# Fitting a nanobody to ferrous iron transport protein A

How does a binder grip a surface where methionine, proline and valine lie among asparagines, a glutamine and an aspartate? It has to cover the greasy groups while offering the polar ones partners to replace the water they lose. That is the problem posed by this site on ferrous iron transport protein A from Bacillota.

The target sequence is: MPLSMVNPGQSVILKSIRWGSKLRKKLYDMGLTEGVKITVISDNINGAFIINVRGSRVVLGSSLTNQIIVDVI

The starting nanobody is: QVKLQQSGGGLVQPGGSLRLSCAASESISGIYGVGWYRQAPGNQRELVATINRHGITDYADSVKGRFTISRDNAKNTVYLQMNNLEPGDTAVYYCNLLRGTGSGLVHQYWGQGTQVTVSS

Predicted structure:
């Protein structure tokens, strides 16, 4: 399922990223690699997410959260 | 445990319309993410549409402009309106509901599947 379906306070595992190599590399450099735990800290009405990954907070727009494929822990 | 009951599929001619329904056994007011997936024989299941707790939607490129996901929280039901159907839309359609737990984990629930067949 896409990360955009996950609610605040919940944790999931990154499975894959649907987009091309440039975006995938950018997200990898931010620590969004296969198998990493993602915790959703907050979202807003525009679909922006604040997540915790590898102990750091990252802000993602709705276009990115729709392309990050996750699975239940 | 949430139970999902699907309905609304069937046989339709190209260019036709169907509305799929997915009724939940408990309240799904605003706190759930919902998705529709489809699987044709011999293919992997693919994401079709999602709607989050804020009502923000996303669609697979192959269905944009033709399909609309919606939810009616008062009826605990999610819909997929499918317009201008094509033979390539033939598949079993599954609804998917995500529910958070108090432990911060996510539980995933699936409907039983609804066959949609588009043929002349």
């Amino acid at each position: 399922m896409p990360l955009s379906m996950v609610n605040p306070g919940q944790s999931v595992i990154l499975k894959s990223i649907r987009w091309g190599s440039k975006l995938r590399k950018k997200l990898y450099d931010m620590g969004l690699t296969e198998g990493v735990k993602i915790t959703v800290i907050s979202d807003n009405i525009n679909g922006a997410f604040i997540i915790n990954v590898r102990g750091s907070r990252v802000v993602l727009g709705s276009s990115l959260t729709n392309q990050i494929i996750v699975d239940v822990i | 445990q949430v139970k999902l009951q699907q309905s609304g599929g069937g046989l339709v001619q190209p260019g036709g319309s169907l509305r799929l329904s997915c009724a939940a056994s408990e309240s799904i007011s605003g706190i759930y993410g919902v998705g529709w997936y489809r699987q044709a024989p011999g293919n992997q299941r693919e994401l079709v549409a999602t709607i989050n707790r804020h009502g923000i939607t996303d669609y697979a490129d192959s269905v944009k402009g033709r399909f609309t996901i919606s939810r009616d929280n008062a009826k605990n039901t999610v819909y997929l309106q499918m317009n201008n159907l094509e033979p390539g839309d033939t598949a079993v359609y599954y609804c998917n509901l995500l529910r958070g737990t108090g432990s911060g984990l996510v539980h995933q629930y699936w409907g039983q599947g609804t066959q949609v067949t588009v043929s002349s």

All structures and binding effects here are computed, and only experiments could confirm them. Numbering runs sequentially along each chain and follows no antibody scheme.

At the start, the nanobody's CDR1 loop reaches target N7, CDR2 lies along target D43 to N46, and CDR3 meets residues near both ends of the target chain. Each round makes replacements in the parent sequence, the best nanobody so far, and is judged against it.

## CDR2 and the target's polar side chains

What does N52Q/D58Y do? The pair is predicted to weaken binding sharply. In the parent, N52 grazes target S4 and D58 rests against target N66. Both replacements add bulk and one removes a charge, but the variant has no reliable pose to show which matters.

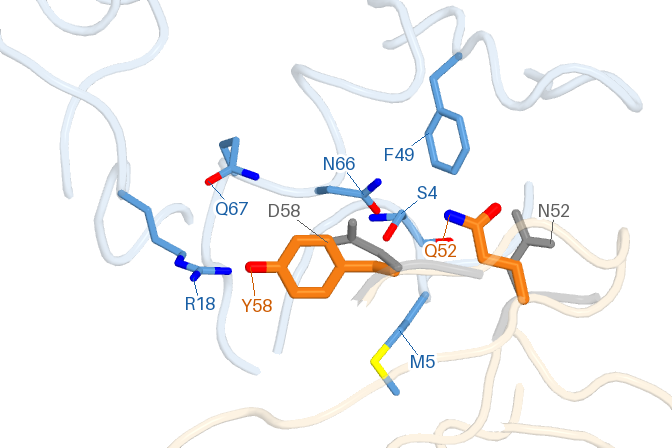
N52Q/D58Y laid onto the parent's pose near target S4, R18 and N66, with old side chains gray, new ones orange and target residues blue. Each close-up shows one of several predicted models, with close polar atoms joined by dashes; a bond that most other predictions lack is treated as absent in the text.

How does H54M/G100Q fare? Predicted binding is much weaker. Binder H54 hydrogen-bonds to target D43 and lies against N44 and I45, while G100, in CDR3, only brushes target Q10. Methionine cannot supply that hydrogen bond, a plausible cost, though the variant's placement is uncertain and losing a flexible glycine could also hurt.

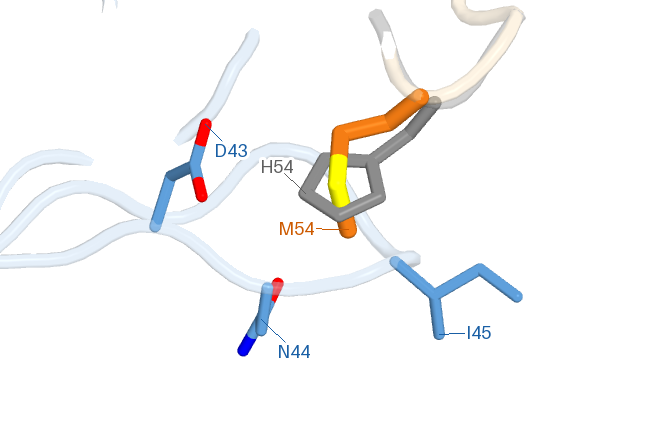
H54M laid onto the parent's pose beside target D43, N44 and I45.

What about R53F/Q108K? This too is predicted to weaken binding greatly, leaving no dependable pose. Binder R53 forms a salt bridge with target D43 and leans on P8, whereas Q108 skims target M1, D71 and V72. Phenylalanine has no charge to pair with aspartate, but its effect cannot be separated from the lysine's.

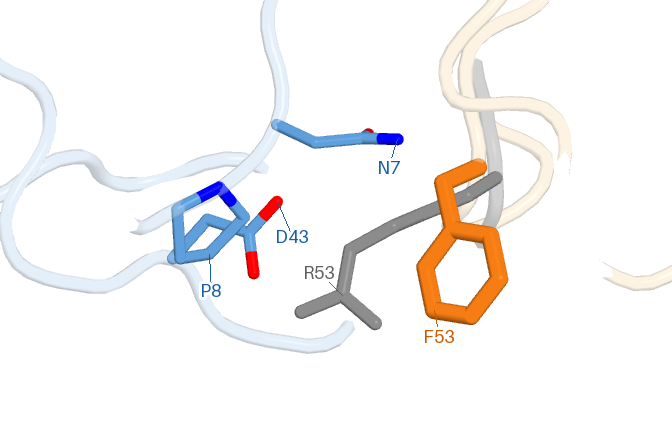
R53F laid onto the parent's pose near target N7, P8 and D43.

## CDR3 and the target's N-terminus

What happens with I51L/L98N? It is predicted to strengthen binding, and both replacements enter the parent sequence. Position 51 makes no lasting target contact with either side chain. Binder L98 touches target M1 and M5, while the smaller, polar N98 keeps only M1. Elsewhere, binder D61 now meets target W19 and binder V106 reaches target M1, so the benefit may lie in how the surrounding interface settles.

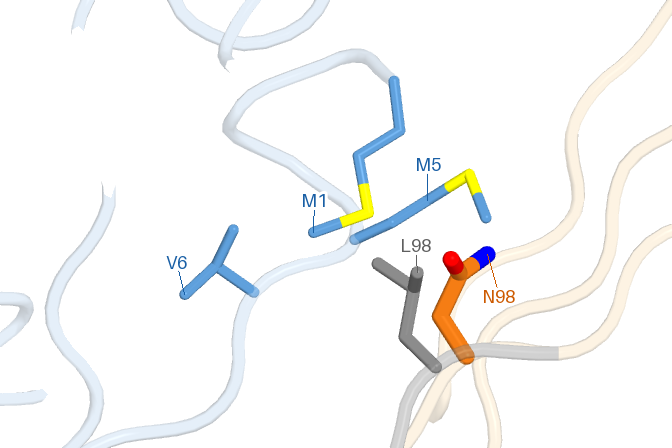
L98N beside target M1, M5 and V6.

How does the new parent respond to T101F/V106P? Binding is predicted to weaken severely, and the variant cannot be placed with confidence. The backbone of binder T101 hydrogen-bonds to target Q10, and V106 nestles against target M1, Q10 and V72. Proline restricts the backbone and phenylalanine adds a large ring, so either might distort CDR3.

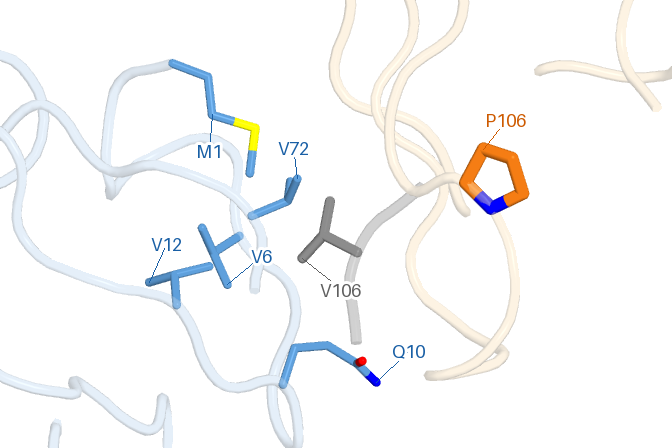
V106P laid onto the parent's pose among target M1, Q10 and V72.

What if N98L restores the leucine? The reversal is predicted to weaken binding, so N98 stays. Leucine regains target M5, but binder D61 loses target W19. Because L51 is unchanged, this round isolates position 98 and suggests that leucine's shape carries a cost that outweighs touching M5.

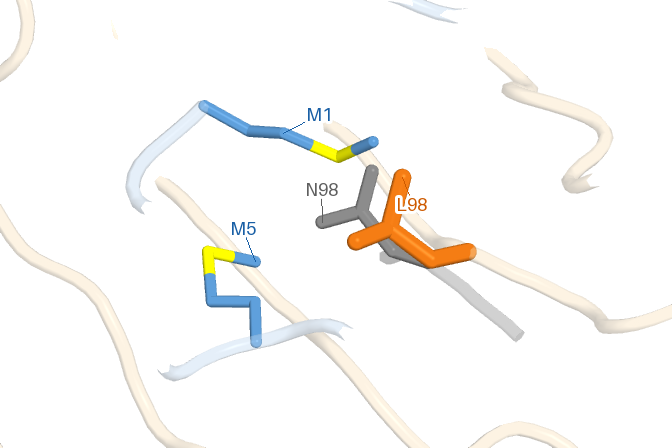
N98L next to target M1 and M5.

## Across CDR2 and its neighbours

Where does I31Y/R53I lead? It leads to far weaker predicted binding and no trustworthy pose. Binder I31 hydrogen-bonds to target N7 through its backbone, which tyrosine could in principle also do. Isoleucine at 53, however, cannot reproduce the salt bridge to target D43. That loss is a reasonable suspect, although the bulky tyrosine may contribute.

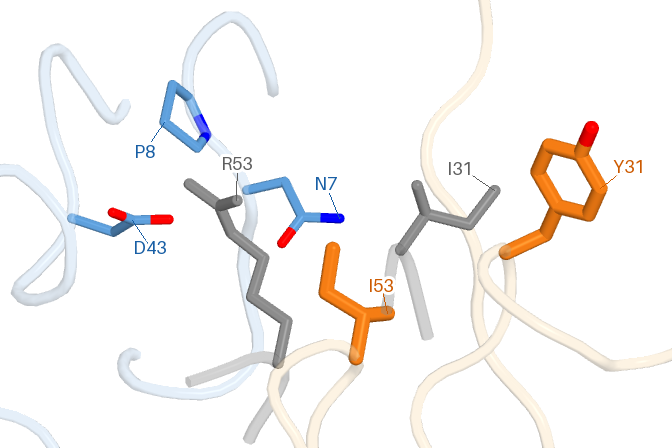
I31Y/R53I near target N7, P8 and D43.

What is the effect of D58E? It is predicted to weaken binding. Glutamate keeps the charge and the contact with target N66, and even adds a hydrogen bond to it, while binder D61 parts from target W19. The longer side chain may nudge this edge of the interface out of place, so a new hydrogen bond need not be a net gain.

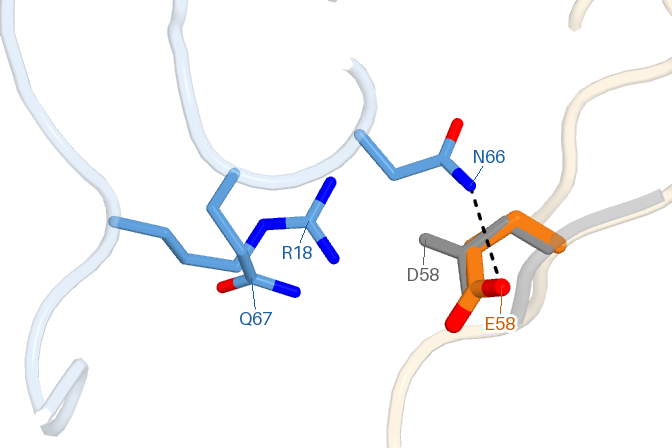
D58E beside target R18, N66 and Q67.

And the combination T50R/D58E? Here the predicted weakening is large, with no convincing pose. Binder T50 sits against target P2 and M5, a nonpolar spot that seems ill suited to a long, charged arginine. Since D58E alone costs less in the same parent, T50R probably adds to the damage.

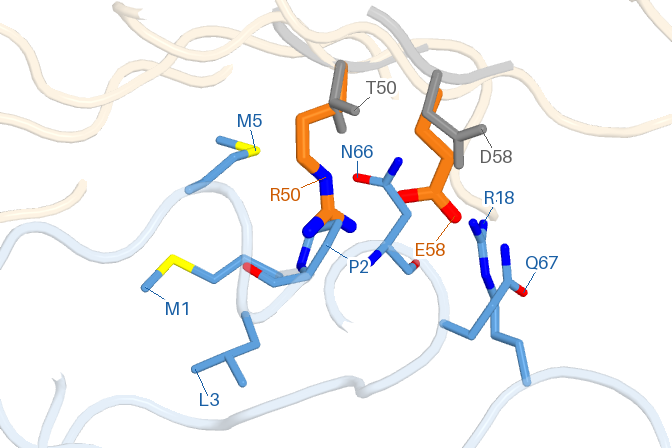
T50R/D58E laid onto the parent's pose near target P2, M5, R18 and N66.

What comes of T50L/G104S? Modelled binding weakens steeply, and the pose is again unresolved. Leucine matches the greasy character of target P2 and M5 but needs more room than threonine. Binder G104 makes a backbone-to-backbone hydrogen bond with target S11, possibly in a conformation that serine adopts less easily. Either replacement could be responsible.

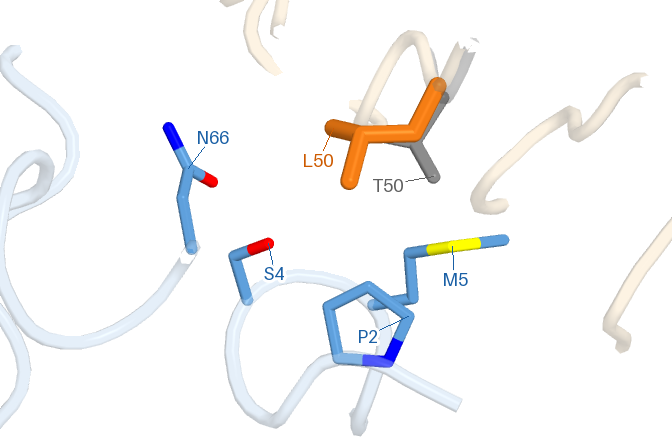
T50L among target P2, S4, M5 and N66.

## CDR1 and the loop around target N7

What does I31V/Y32N change? The pair is predicted to strengthen binding and is carried forward. Position 31 gives up its backbone hydrogen bond to target N7. But where Y32 has no consistent partner, N32 lies against target N7 and hydrogen-bonds to N7, Q10 and the backbone of M5. A small amide that both donates and accepts seems well matched to this polar patch, though V31 may share the credit. Meanwhile, binder R53 trades target P8 for N7, and binder I56 and D61 let go of target N46 and W19, respectively.

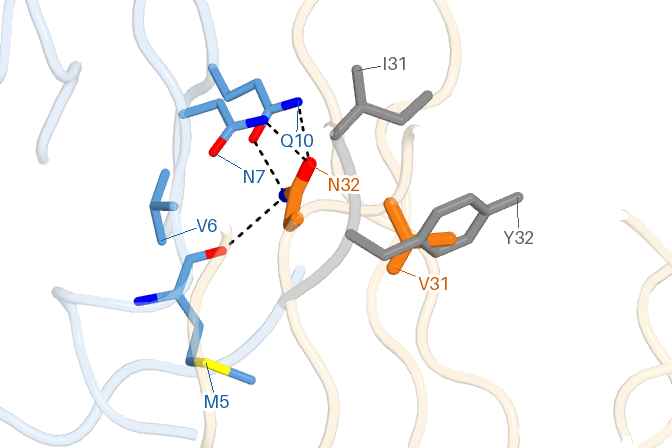
I31V/Y32N beside target M5, V6, N7 and Q10.

How does N32S/D58H compare? Predicted binding weakens. S32 still touches target N7 and bonds to the M5 backbone, but lacks the hydrogen bonds to N7 and Q10. H58 stays against target N66 without the salt bridge that D58 makes to target R18 in this parent. Binder R53 and I56 recover target P8 and N46, apparently too little to offset the polar losses.

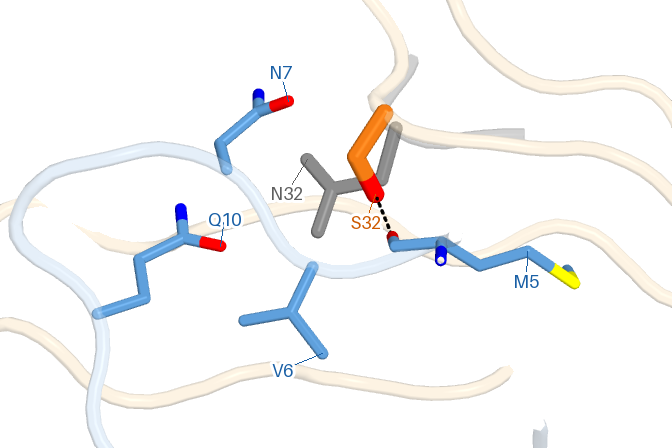
N32S with target M5, V6, N7 and Q10.

## Around target M5 and D43

What does T50V do on its own? It is predicted to weaken binding. Valine swaps threonine's hydroxyl for a methyl, keeps target P2 and exchanges M5 for N66 as the pose shifts. Binder N32 loses its hydrogen bond to target Q10, and binder N52 switches from the target's S4 backbone to N66. The two side chains are similar in size, so the hydroxyl may help hold the parent's alignment.

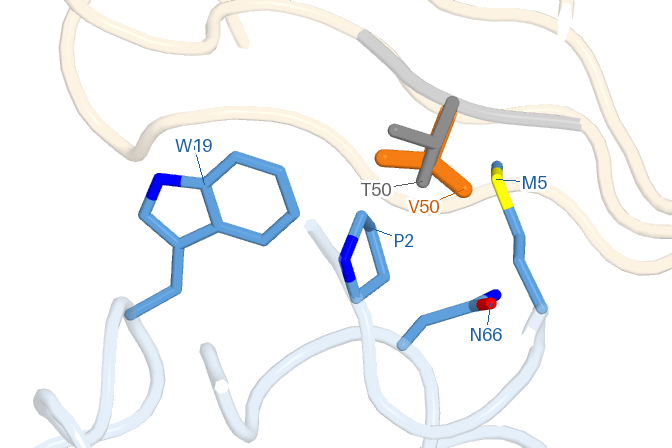
T50V near target P2, M5, W19 and N66, with the parent laid onto the new pose.

What follows from R53Q/G100Q? Binding is expected to be far weaker, and no clear pose emerges. In this parent, R53 hydrogen-bonds to target N7 as well as pairing with D43. Glutamine remains polar but is shorter and uncharged. Replacing binder G100, at the fringe of target Q10, could also matter.

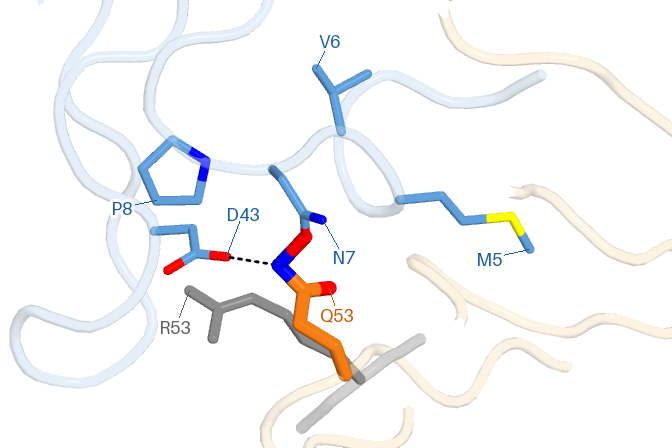
R53Q near target N7, P8 and D43.

How does N98V turn out? It is predicted to strengthen binding, and V98 joins the parent sequence. Valine touches target M1 and M5, where asparagine reaches only M1, although binder R53 and Q108 ease away from target N7 and V72. Leucine also touches both methionines, yet does worse than asparagine in an earlier parent. Valine's advantage is therefore probably that it supplies nonpolar contact in a more compact shape.

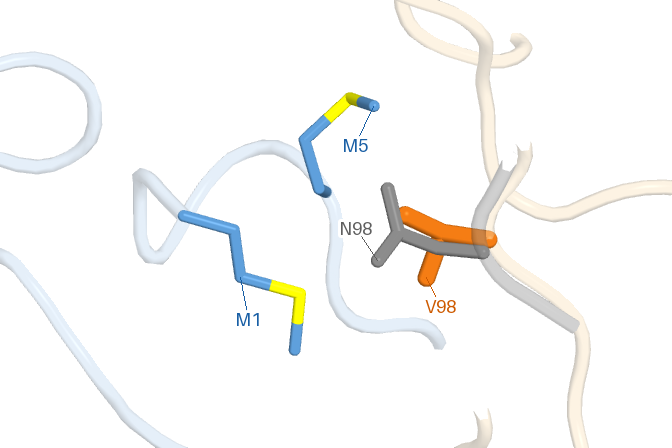
N98V against target M1 and M5.

What is the result of T50L/Q108L? The predicted weakening is substantial, even though both leucines extend their contacts. L50 adds target N66 to P2 and M5, and L108 adds target V72 to M1. However, binder N32 loses its hydrogen bond to target Q10, as does binder N52 to the target's S4 backbone. T50V breaks the same bonds, hinting that position 50 influences them, but L108 may play a part.

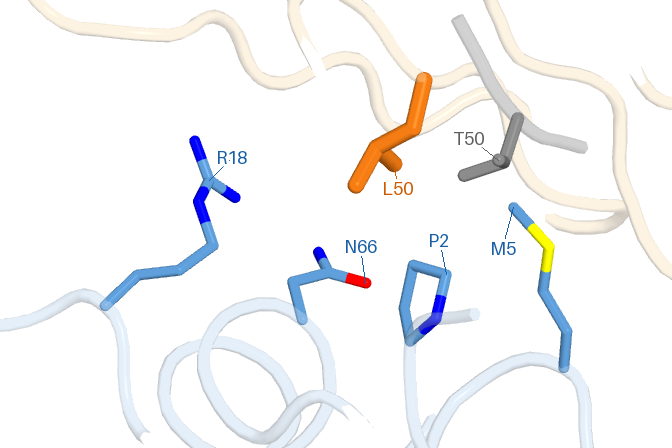
T50L beside target P2, M5, R18 and N66.

What does N32R/G104N bring? It is predicted to weaken binding greatly. R32 looks well connected, with hydrogen bonds to target N7 and the M5 and V6 backbone, plus a salt bridge to D43. But the pose shifts, and binder R53 and H54 lose their hydrogen bonds to target N7 and D43. N104 rests on target G9 without glycine's backbone link to S11. The new contacts seem to come at the expense of the established network.

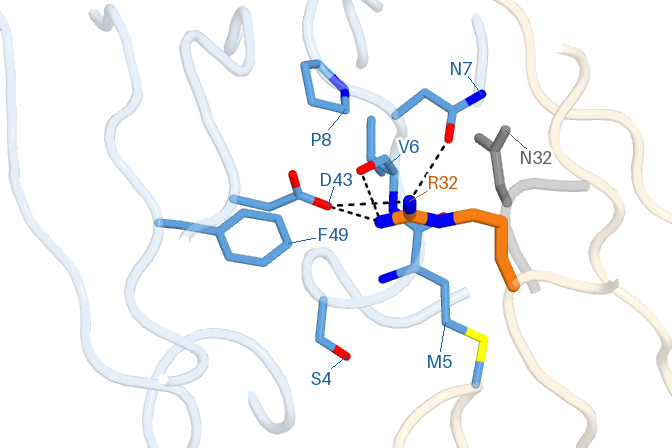
N32R among target M5, V6, N7 and D43.

## What this surface asks of a binder

The best design carries I31V/Y32N/I51L/L98V. Its interface is modelled with confidence, and it is predicted to bind far more strongly than the starting nanobody.

Its sequence is: QVKLQQSGGGLVQPGGSLRLSCAASESISGVNGVGWYRQAPGNQRELVATLNRHGITDYADSVKGRFTISRDNAKNTVYLQMNNLEPGDTAVYYCNLVRGTGSGLVHQYWGQGTQVTVSS

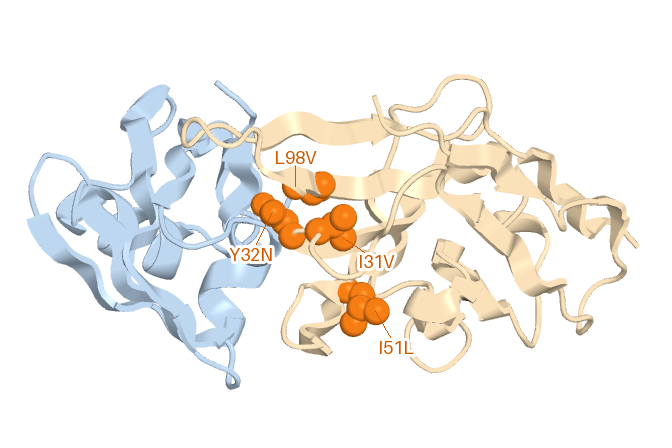
The final complex, with the target pale blue, the binder pale orange and side chains that differ from the start as orange spheres.

The predictions favor compact side chains over the target's N-terminus: valine at binder position 98 against target M1 and M5, and threonine at 50 against target P2 and M5. Binder L47, L105 and V106 extend this nonpolar cover to target P2, I73 and V72, respectively.

On the polar side, they favor asparagine at binder position 32 for target N7, Q10 and the M5 backbone, along with N52 for the target's S4 backbone. Binder R53 and H54 give target D43 a positive charge and a hydrogen-bond donor, the short acid D58 pairs with target R18, and G104 meets the backbone of target S11. Most of these preferences rest on paired replacements, so they are less certain than those at 50, 58 and 98.

The predictions argue against bulk at 50, leucine at 98, a longer acid at 58 and, more tentatively, an uncharged residue at 53. On this surface, they favor a side chain that fits while leaving its neighbours' hydrogen bonds intact over a larger one that gathers extra contacts of its own.